# Fitting a Minibinder to a Streptococcal Protein Surface

How can a small helical protein grip a surface where oily side chains lie among charges and backbone groups? It must cover the hydrocarbon without stranding polar atoms that would otherwise bond to water. That is the problem posed by our target, a prolyl-tRNA synthetase associated domain-containing protein from Streptococcus.

Target sequence: MLYTSDIFTDKPDTFQSELQENVYHVLEELSISYQRVETAPVISMEDCKAIDEKLNMKMVKTLFLCNRQKTKFYLFVTEGEKTFETKAFSQALEIARVSFVPKELFEEMLQTKIGAATIFSALVDKENKIQVVLDSDILANDYYGCSDGTRTGYLKLKTDDVMRKFLTFAKHEPLIIEV

Starting binder, 76 residues: MPSSDRSREEFLAYARLLVELRRRRGGRSLEEVFEELARRLGIEFDEDEAFAFIQILDAVGDPERAVEQYRKVFLD

Computed backbone of the complex, before any changes:
């Protein structure tokens, strides 16, 4: 069983990264309410279920994808238990086959590590090189569960606050697809 | 593609071991998991390949499907 803290509604006392710090600063700047937990490092899908139970939420799956030439980048958010198929994704967007972004570029562009991908990386994409893409299914959920940019901090937010307040602030208009 | 049968079997063994190591408890870093994997399999470990495979495994949730999708995306 994964260790999880009690639920907090205020930011951590200290931050593990600049991305994590920026996440909490933006949430407070935009007056976005949240619940969060601190955990041992999450490395499995079973770990994610423990977090979902604690926060009473469904954590999203956030994938970082690119075209073969690595000139077009996509941050795709879908339901955590939904199986991802690259063919379905590429067909829904009417683009050539996508692949997963390799490690060095992933960490450089998102400012985080595998297992901690988050929509909040749109904050560091100042040149709008990343297209945010949303599975329409996540829009039906009242709450949005995600990493705070680390593998040890997890957030529950209102979906509408992420979609209307955060993405507008980050100047990342999403594409919505059905897969 | 190198001998498809042997290469596929090596990827499946690698995938299953990765799944098992990720399900184990503890605060091990991805680097520590990669090192354990290389040691157990006696295989030279390509960090980029492992990273790509972990992303696919997270996305699809099944080792055999992850191997198939990895081949389509990276080895075609």
């Amino acid at each position: 069983m994964l260790y999880t803290s009690d639920i907090f509604t205020d930011k951590p006392d200290t931050f593990q990264s600049e991305l994590q710090e920026n996440v909490y600063h933006v949430l407070e700047e935009l007056s976005i309410s949240y619940q969060r937990v601190e955990t041992a490092p999450v490395i499995s899908m079973e770990d994610c279920k423990a977090i979902d139970e604690k926060l009473n939420m469904k954590m999203v799956k956030t994938l970082f994808l690119c075209n073969r030439q690595k000139t077009k980048f996509y941050l795709f958010v879908t339901e955590g238990e939904k199986t991802f198929e690259t063919k379905a994704f590429s067909q829904a967007l009417e683009i050539a086959r996508v692949s997963f972004v390799p490690k060095e570029l992933f960490e450089e562009m998102l400012q985080t590590k595998i297992g901690a991908a988050t929509i909040f990386s749109a904050l560091v994409d100042k040149e709008n090189k990343i297209q945010v893409v949303l599975d329409s299914d996540i829009l039906a959920n009242d709450y949005y569960g995600c990493s705070d940019g680390t593998r040890t901090g997890y957030l529950k937010l209102k979906t509408d606050d992420v979609m209307r307040k955060f993405l507008t602030f980050a100047k990342h208009e999403p594409l919505i697809i059905e897969v | 593609m190198p001998s498809s049968d042997r290469s596929r079997e090596e990827f499946l063994a690698y995938a299953r071991l990765l799944v098992e190591l990720r399900r184990r408890r503890g605060g091990r870093s991805l680097e520590e998991v990669f090192e354990e994997l290389a040691r157990r399999l006696g295989i030279e470990f390509d960090e980029d390949e492992a990273f790509a495979f972990i992303q696919i495994l997270d996305a699809v949730g099944d080792p055999e499907r992850a191997v198939e999708q990895y081949r389509k995306v990276f080895l075609d």

Every structure and binding verdict here comes from computation, not experiment. Each round mutates the parent, the best binder so far. Mutated residues always belong to the binder, and the residues they contact belong to the target.

## Helix 4 and the Ile43 loop

Problem: Val73, in binder helix 4, rests against target Ser99. Is the Val73 to Ala variant better, worse or the same as the parent?

Solution: About the same, by prediction, so the parent stays. The variant cannot be placed reliably, which leaves the reason open.

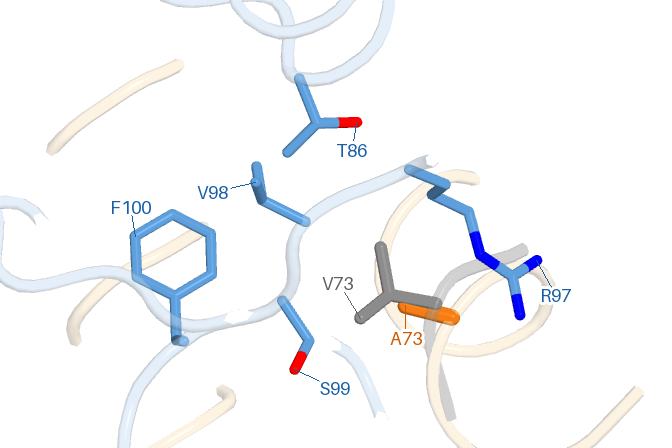
Val73 to Ala near target Ser99, with the old side chain gray, the new one orange and target residues blue. These views use one predicted model apiece and draw its polar contacts as dashes; the discussion ignores those that don't recur across predictions.

Problem: Arg22 lies against target Ile43 and hydrogen-bonds to its backbone, Ile54 meets Ile114, and Val60 grazes Thr83 and Phe84. If we introduce Arg22 to Pro, Ile54 to Tyr and Val60 to Ile, should we expect improvement?

Solution: No, expect a decline. The binding geometry is uncertain. Proline lacks an amide hydrogen and may disrupt helix 1, though any of the mutations could be responsible.

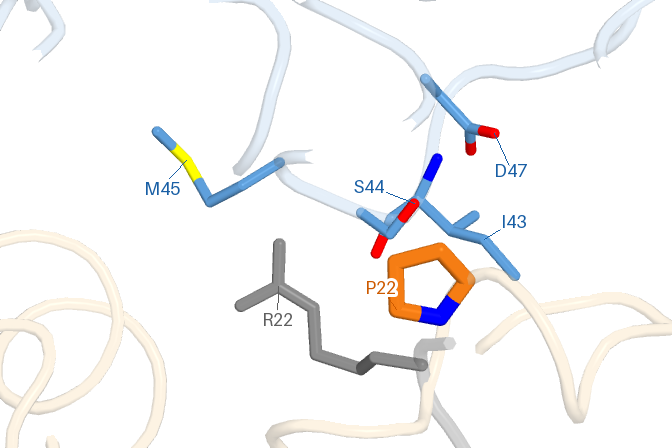
Arg22 to Pro near target Ile43 and Ser44.

Problem: Arg65 forms a salt bridge with target Glu85. Would swapping the parent for Arg65 to Lys improve our hit?

Solution: No, the predicted change is lateral. Lysine loses the bridge and only brushes Thr83, suggesting that this ion pair contributes little.

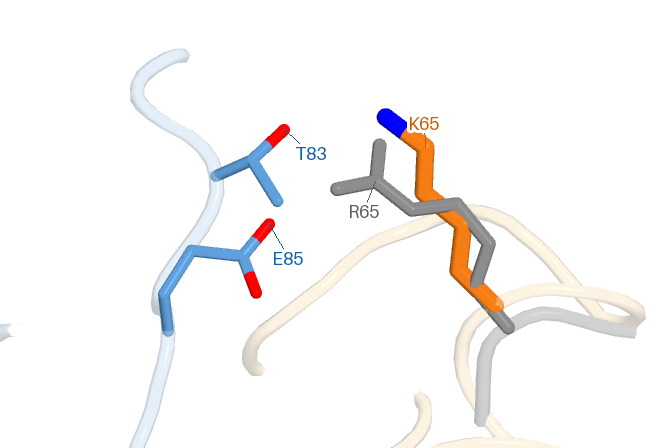
Arg65 to Lys beside target Thr83 and Glu85.

Problem: Arg22 holds target Ile43, Arg25 has no steady partner, and Val73 meets Ser99. How does combining Arg22 to Leu, Arg25 to Met and Val73 to Ile compare with the parent?

Solution: Predicted binding is about the same. Leu22 keeps the Ile43 contact without the hydrogen bond, Met25 grazes Ile43, and Ile73 lightly touches Ser99 and Phe100. These positions seem tolerant.

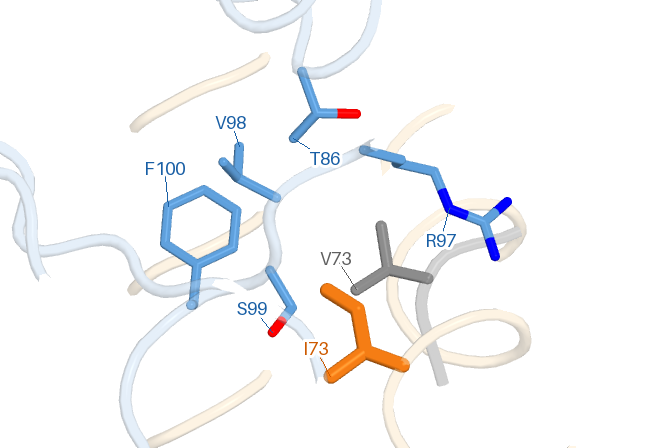
Val73 to Ile near target Ser99 and Phe100.

Problem: Ile56 sits against target Phe100, Arg65 pairs with Glu85, and the Lys72 backbone bonds to Arg97. Should we expect a gain from Ile56 to Thr, Arg65 to Tyr and Lys72 to Val?

Solution: No, a decline is predicted, with no dependable placement. Smaller, polar threonine may cover Phe100 poorly, but its effect is not isolated.

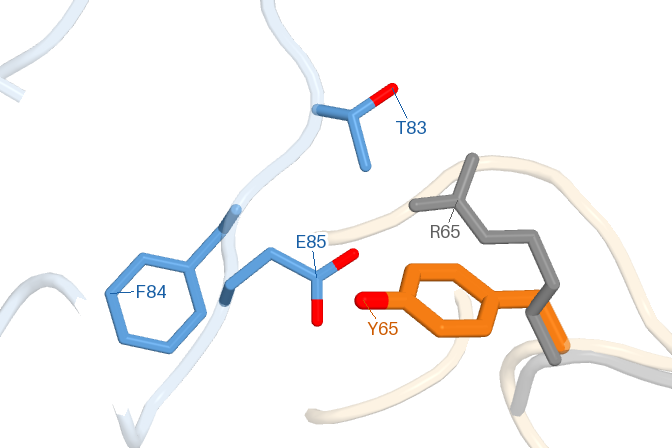
Arg65 to Tyr near target Thr83, Phe84 and Glu85.

## Around Ile114, Phe84 and Lys103

Problem: Leu30 grazes target Ile114 and Arg151, Ile54 contacts Ile114, and Gln69 skims Phe84, Glu85 and Thr86. Would Leu30 to Asp, Ile54 to Phe and Gln69 to Phe improve our hit?

Solution: No, this is a predicted setback, and the geometry is unresolved. Both variants with an aromatic at 54 have declined, hinting at crowding, although both carry other mutations.

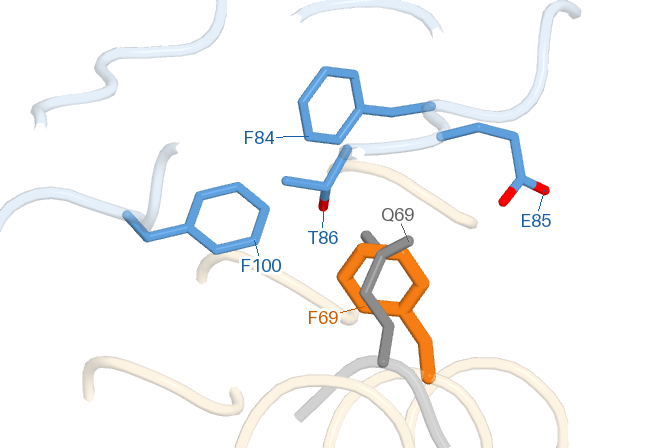
Gln69 to Phe near target Phe84, Glu85 and Thr86.

Problem: Gly27 lightly touches target Pro41, Asp58 brushes Lys61, and Gln69 skims the Phe84 loop. Is a variant with Gly27 to Val, Asp58 to Glu and Gln69 to His better, worse or the same?

Solution: Worse, as computed, with no trustworthy arrangement to inspect. Valine may deny the binder's loop a shape that glycine allows, or histidine may fit poorly.

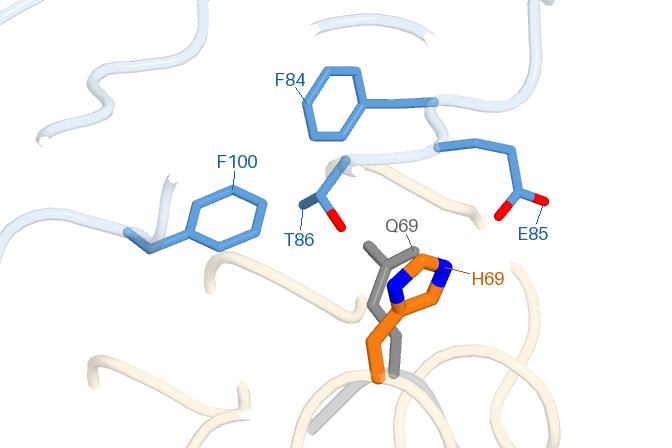
Gln69 to His near target Phe84, Glu85 and Thr86.

Problem: Gly26 grazes target Ile43, Glu47 forms a salt bridge with Lys103, and Phe51 nestles among Pro102, Lys103, Phe106 and Ile114. Should Gly26 to Ala, Glu47 to Lys and Phe51 to Trp bring improvement?

Solution: No, expect a decline. Without a reliable structure we can only infer that tryptophan overfills the space or that the new lysine repels Lys103.

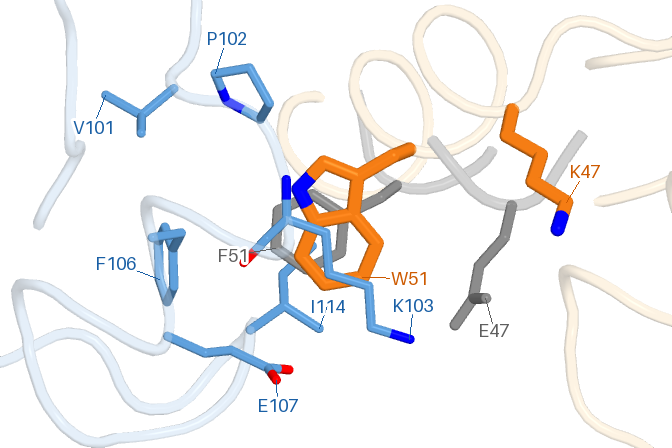
Phe51 to Trp and Glu47 to Lys near target Pro102, Lys103, Phe106 and Ile114.

## The Phe100 strand and its neighbors

Problem: Phe74 makes only glancing contact with target Ser99 and Phe100. Would swapping in Phe74 to Tyr improve our hit?

Solution: Yes, an improvement is predicted, and this becomes the parent. Tyr74 settles against Ser99 and hydrogen-bonds to the Phe100 backbone. The added hydroxyl probably satisfies a polar group that phenylalanine could only approach.

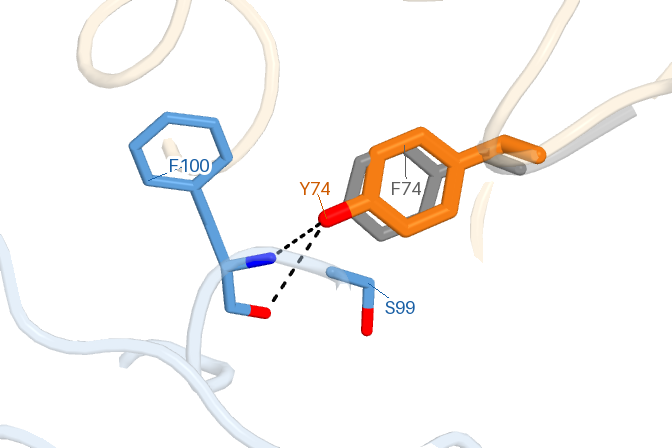
Phe74 to Tyr beside target Ser99 and Phe100.

Problem: Glu47 still pairs with target Lys103. Is Glu47 to Asp better, worse or the same?

Solution: About the same, by prediction. The shorter acid scarcely reaches Lys103, and binder Arg65 loses contact with Thr83. Exposed salt bridges compete with water, which may explain the indifference.

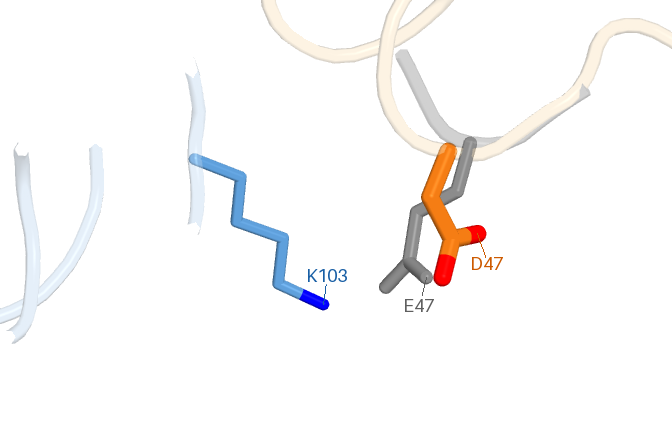
Glu47 to Asp beside target Lys103.

Problem: If we remove that same acid from beside target Lys103 with Glu47 to Tyr, should we expect improvement?

Solution: No, expect no meaningful change, so the parent stays. The binder shifts: Tyr47 grazes Arg151, and binder Asp48 takes over the Lys103 bridge. Phe51 trades Pro102 for Arg151, while Arg22 releases Ile43. Gains and losses may cancel.

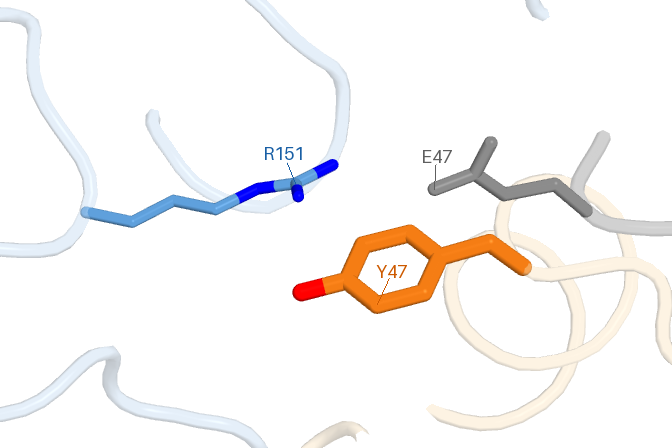
Glu47 to Tyr near target Arg151, with the old binder laid onto the new pose.

Problem: Gln55 contacts target Phe100 and Ile114 and bonds to the Val101 backbone. Ala59 fits against Leu63, Phe84 and Phe100, its backbone bonding to Lys61 and Phe84. Gln69 skims the Phe84 loop and Phe100. Would Gln55 to Phe, Ala59 to Tyr and Gln69 to Asn improve our hit?

Solution: No, the predicted setback is large, and the placement is uncertain. Phenylalanine cannot make glutamine's hydrogen bond, and tyrosine probably cannot fit where alanine does. We cannot apportion the loss.

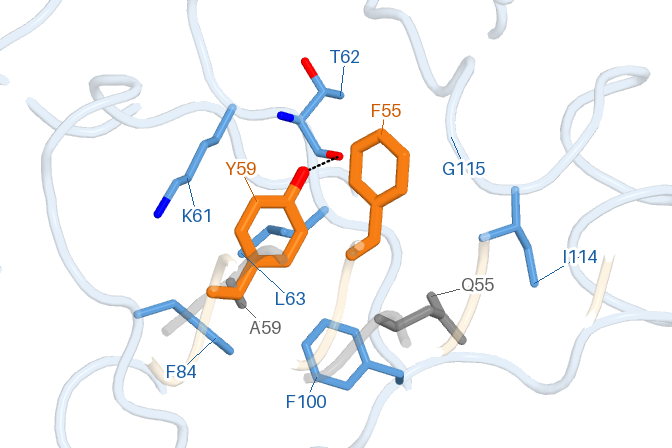
Ala59 to Tyr and Gln55 to Phe near target Lys61, Leu63, Phe84, Phe100 and Ile114.

## The rim of the site

Problem: Val19 and Arg24 have no steady target partners, while the Lys72 backbone bonds to target Arg97. How do Val19 to Ala, Arg24 to Glu and Lys72 to Glu compare with the parent?

Solution: Better, by prediction, and all are carried forward. Ala19 stays clear of the target, Glu24 grazes Ile43, and Glu72 keeps the backbone bond. Binder Gln55 gains contact with Phe106 and Gln69 bonds to the Phe84 backbone, while Arg22 stops resting on Ile43. Less positive charge may suit this lysine- and arginine-bearing surface, but no single mutation earns the credit.

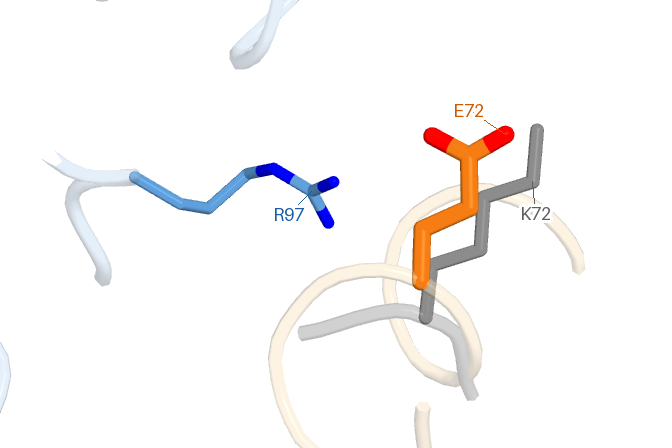
Lys72 to Glu beside target Arg97.

Problem: Asp58 brushes target Lys61 and Ile114. Should we expect improvement from Asp58 to Glu alone?

Solution: No, expect little change. Glutamate adds only a faint touch on Gly115. This suggests that the earlier decline involving Glu58 came from its companion mutations, although the parent was different then.

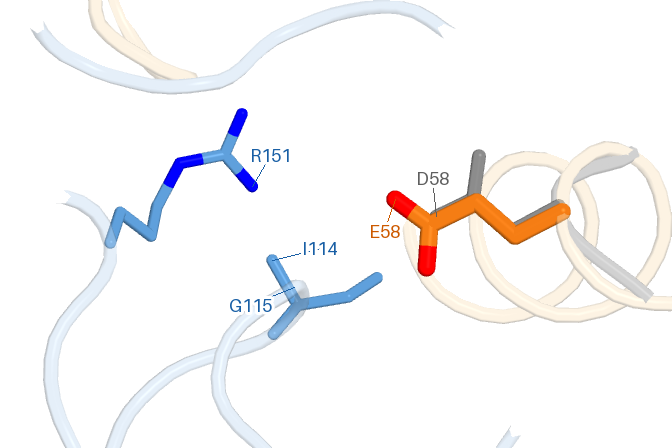
Asp58 to Glu near target Ile114, Gly115 and Arg151.

Problem: Arg28 grazes target Ile43 and Arg151, Leu30 now lies against Lys103, and Val60 against Thr83. Would Arg28 to Leu, Leu30 to Phe and Val60 to Thr improve our hit?

Solution: Yes, the predicted improvement is large, giving a new parent. The backbones of binder Gly27 and Leu28 bond to Arg151, Phe30 rests on Lys103, and the Thr60 backbone bonds to Thr83. Binder Arg22 regains Ile43 and Gln69 meets Glu85, while Glu47 loses its bridge and Ile54 leaves Ile114. Removing Arg28 may let the loop approach Arg151 without repulsion, though the mutations are only tested together.

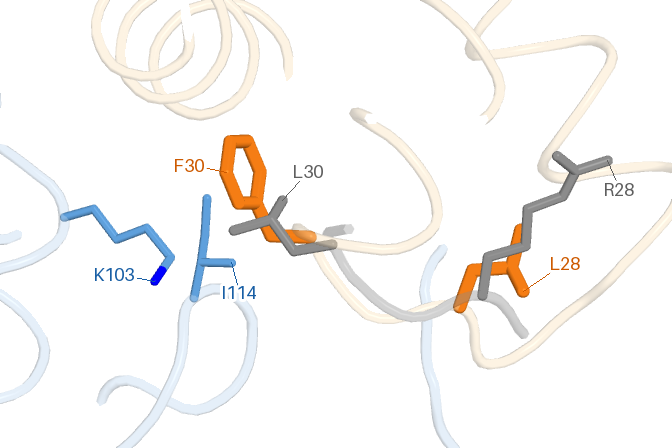
Leu30 to Phe and Arg28 to Leu, with target Lys103 and Ile114.

Problem: Gly26 has no steady contact, Phe30 rests on target Lys103, and Asp58 brushes Lys61. Are Gly26 to Pro, Phe30 to Leu and Asp58 to Phe together better, worse or the same?

Solution: Far worse, as computed, so the parent stays. Pro26 grazes Pro41, Leu30 meets Ile114, and Phe58 meets Ser44. The loop's bonds to Arg151 vanish, and Glu47 replaces binder Glu31 in bridging Lys103. Proline may reshape the loop, but the other mutations could also displace it.

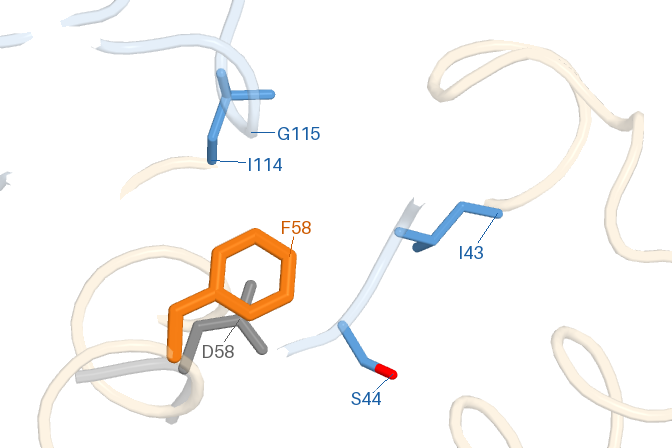
Asp58 to Phe near target Ile43, Ser44 and Ile114.

## What the target asks of a binder

The best design carries Val19 to Ala, Arg24 to Glu, Arg28 to Leu, Leu30 to Phe, Val60 to Thr, Lys72 to Glu and Phe74 to Tyr. It is predicted to bind far better than the start, with a confidently modelled interface.

Final sequence: MPSSDRSREEFLAYARLLAELRRERGGLSFEEVFEELARRLGIEFDEDEAFAFIQILDATGDPERAVEQYREVYLD

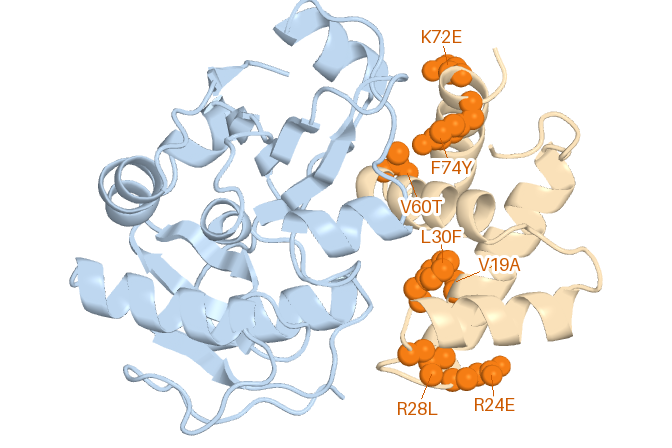
The final complex, with the target pale blue, the binder pale orange and side chains differing from the start as orange spheres.

The predictions favor keeping binder helix 3 over the target's oily patch: Phe51 by Phe106 and Ile114, Ile56 on Phe100, and a small Ala59 against Leu63 and Phe84. Around that core they favor side chains that bond to the target's backbone, with Gln55 reaching Val101, Gln69 reaching Phe84 and Thr86, and Tyr74 reaching Phe100. Only the tyrosine's benefit is shown in isolation.

At the rim, the favored design has fewer positive charges, offers the backbone of Gly27 and Leu28 to target Arg151, and meets target Lys103 with Phe30 and Glu31. The salt bridges from binder positions 47 and 65 appear negotiable. With the caveat that each appears only in combination, the predictions argue against bulkier rings at binder positions 51, 54, 55 and 59, proline at 22, and replacing the loop glycines at 26 and 27.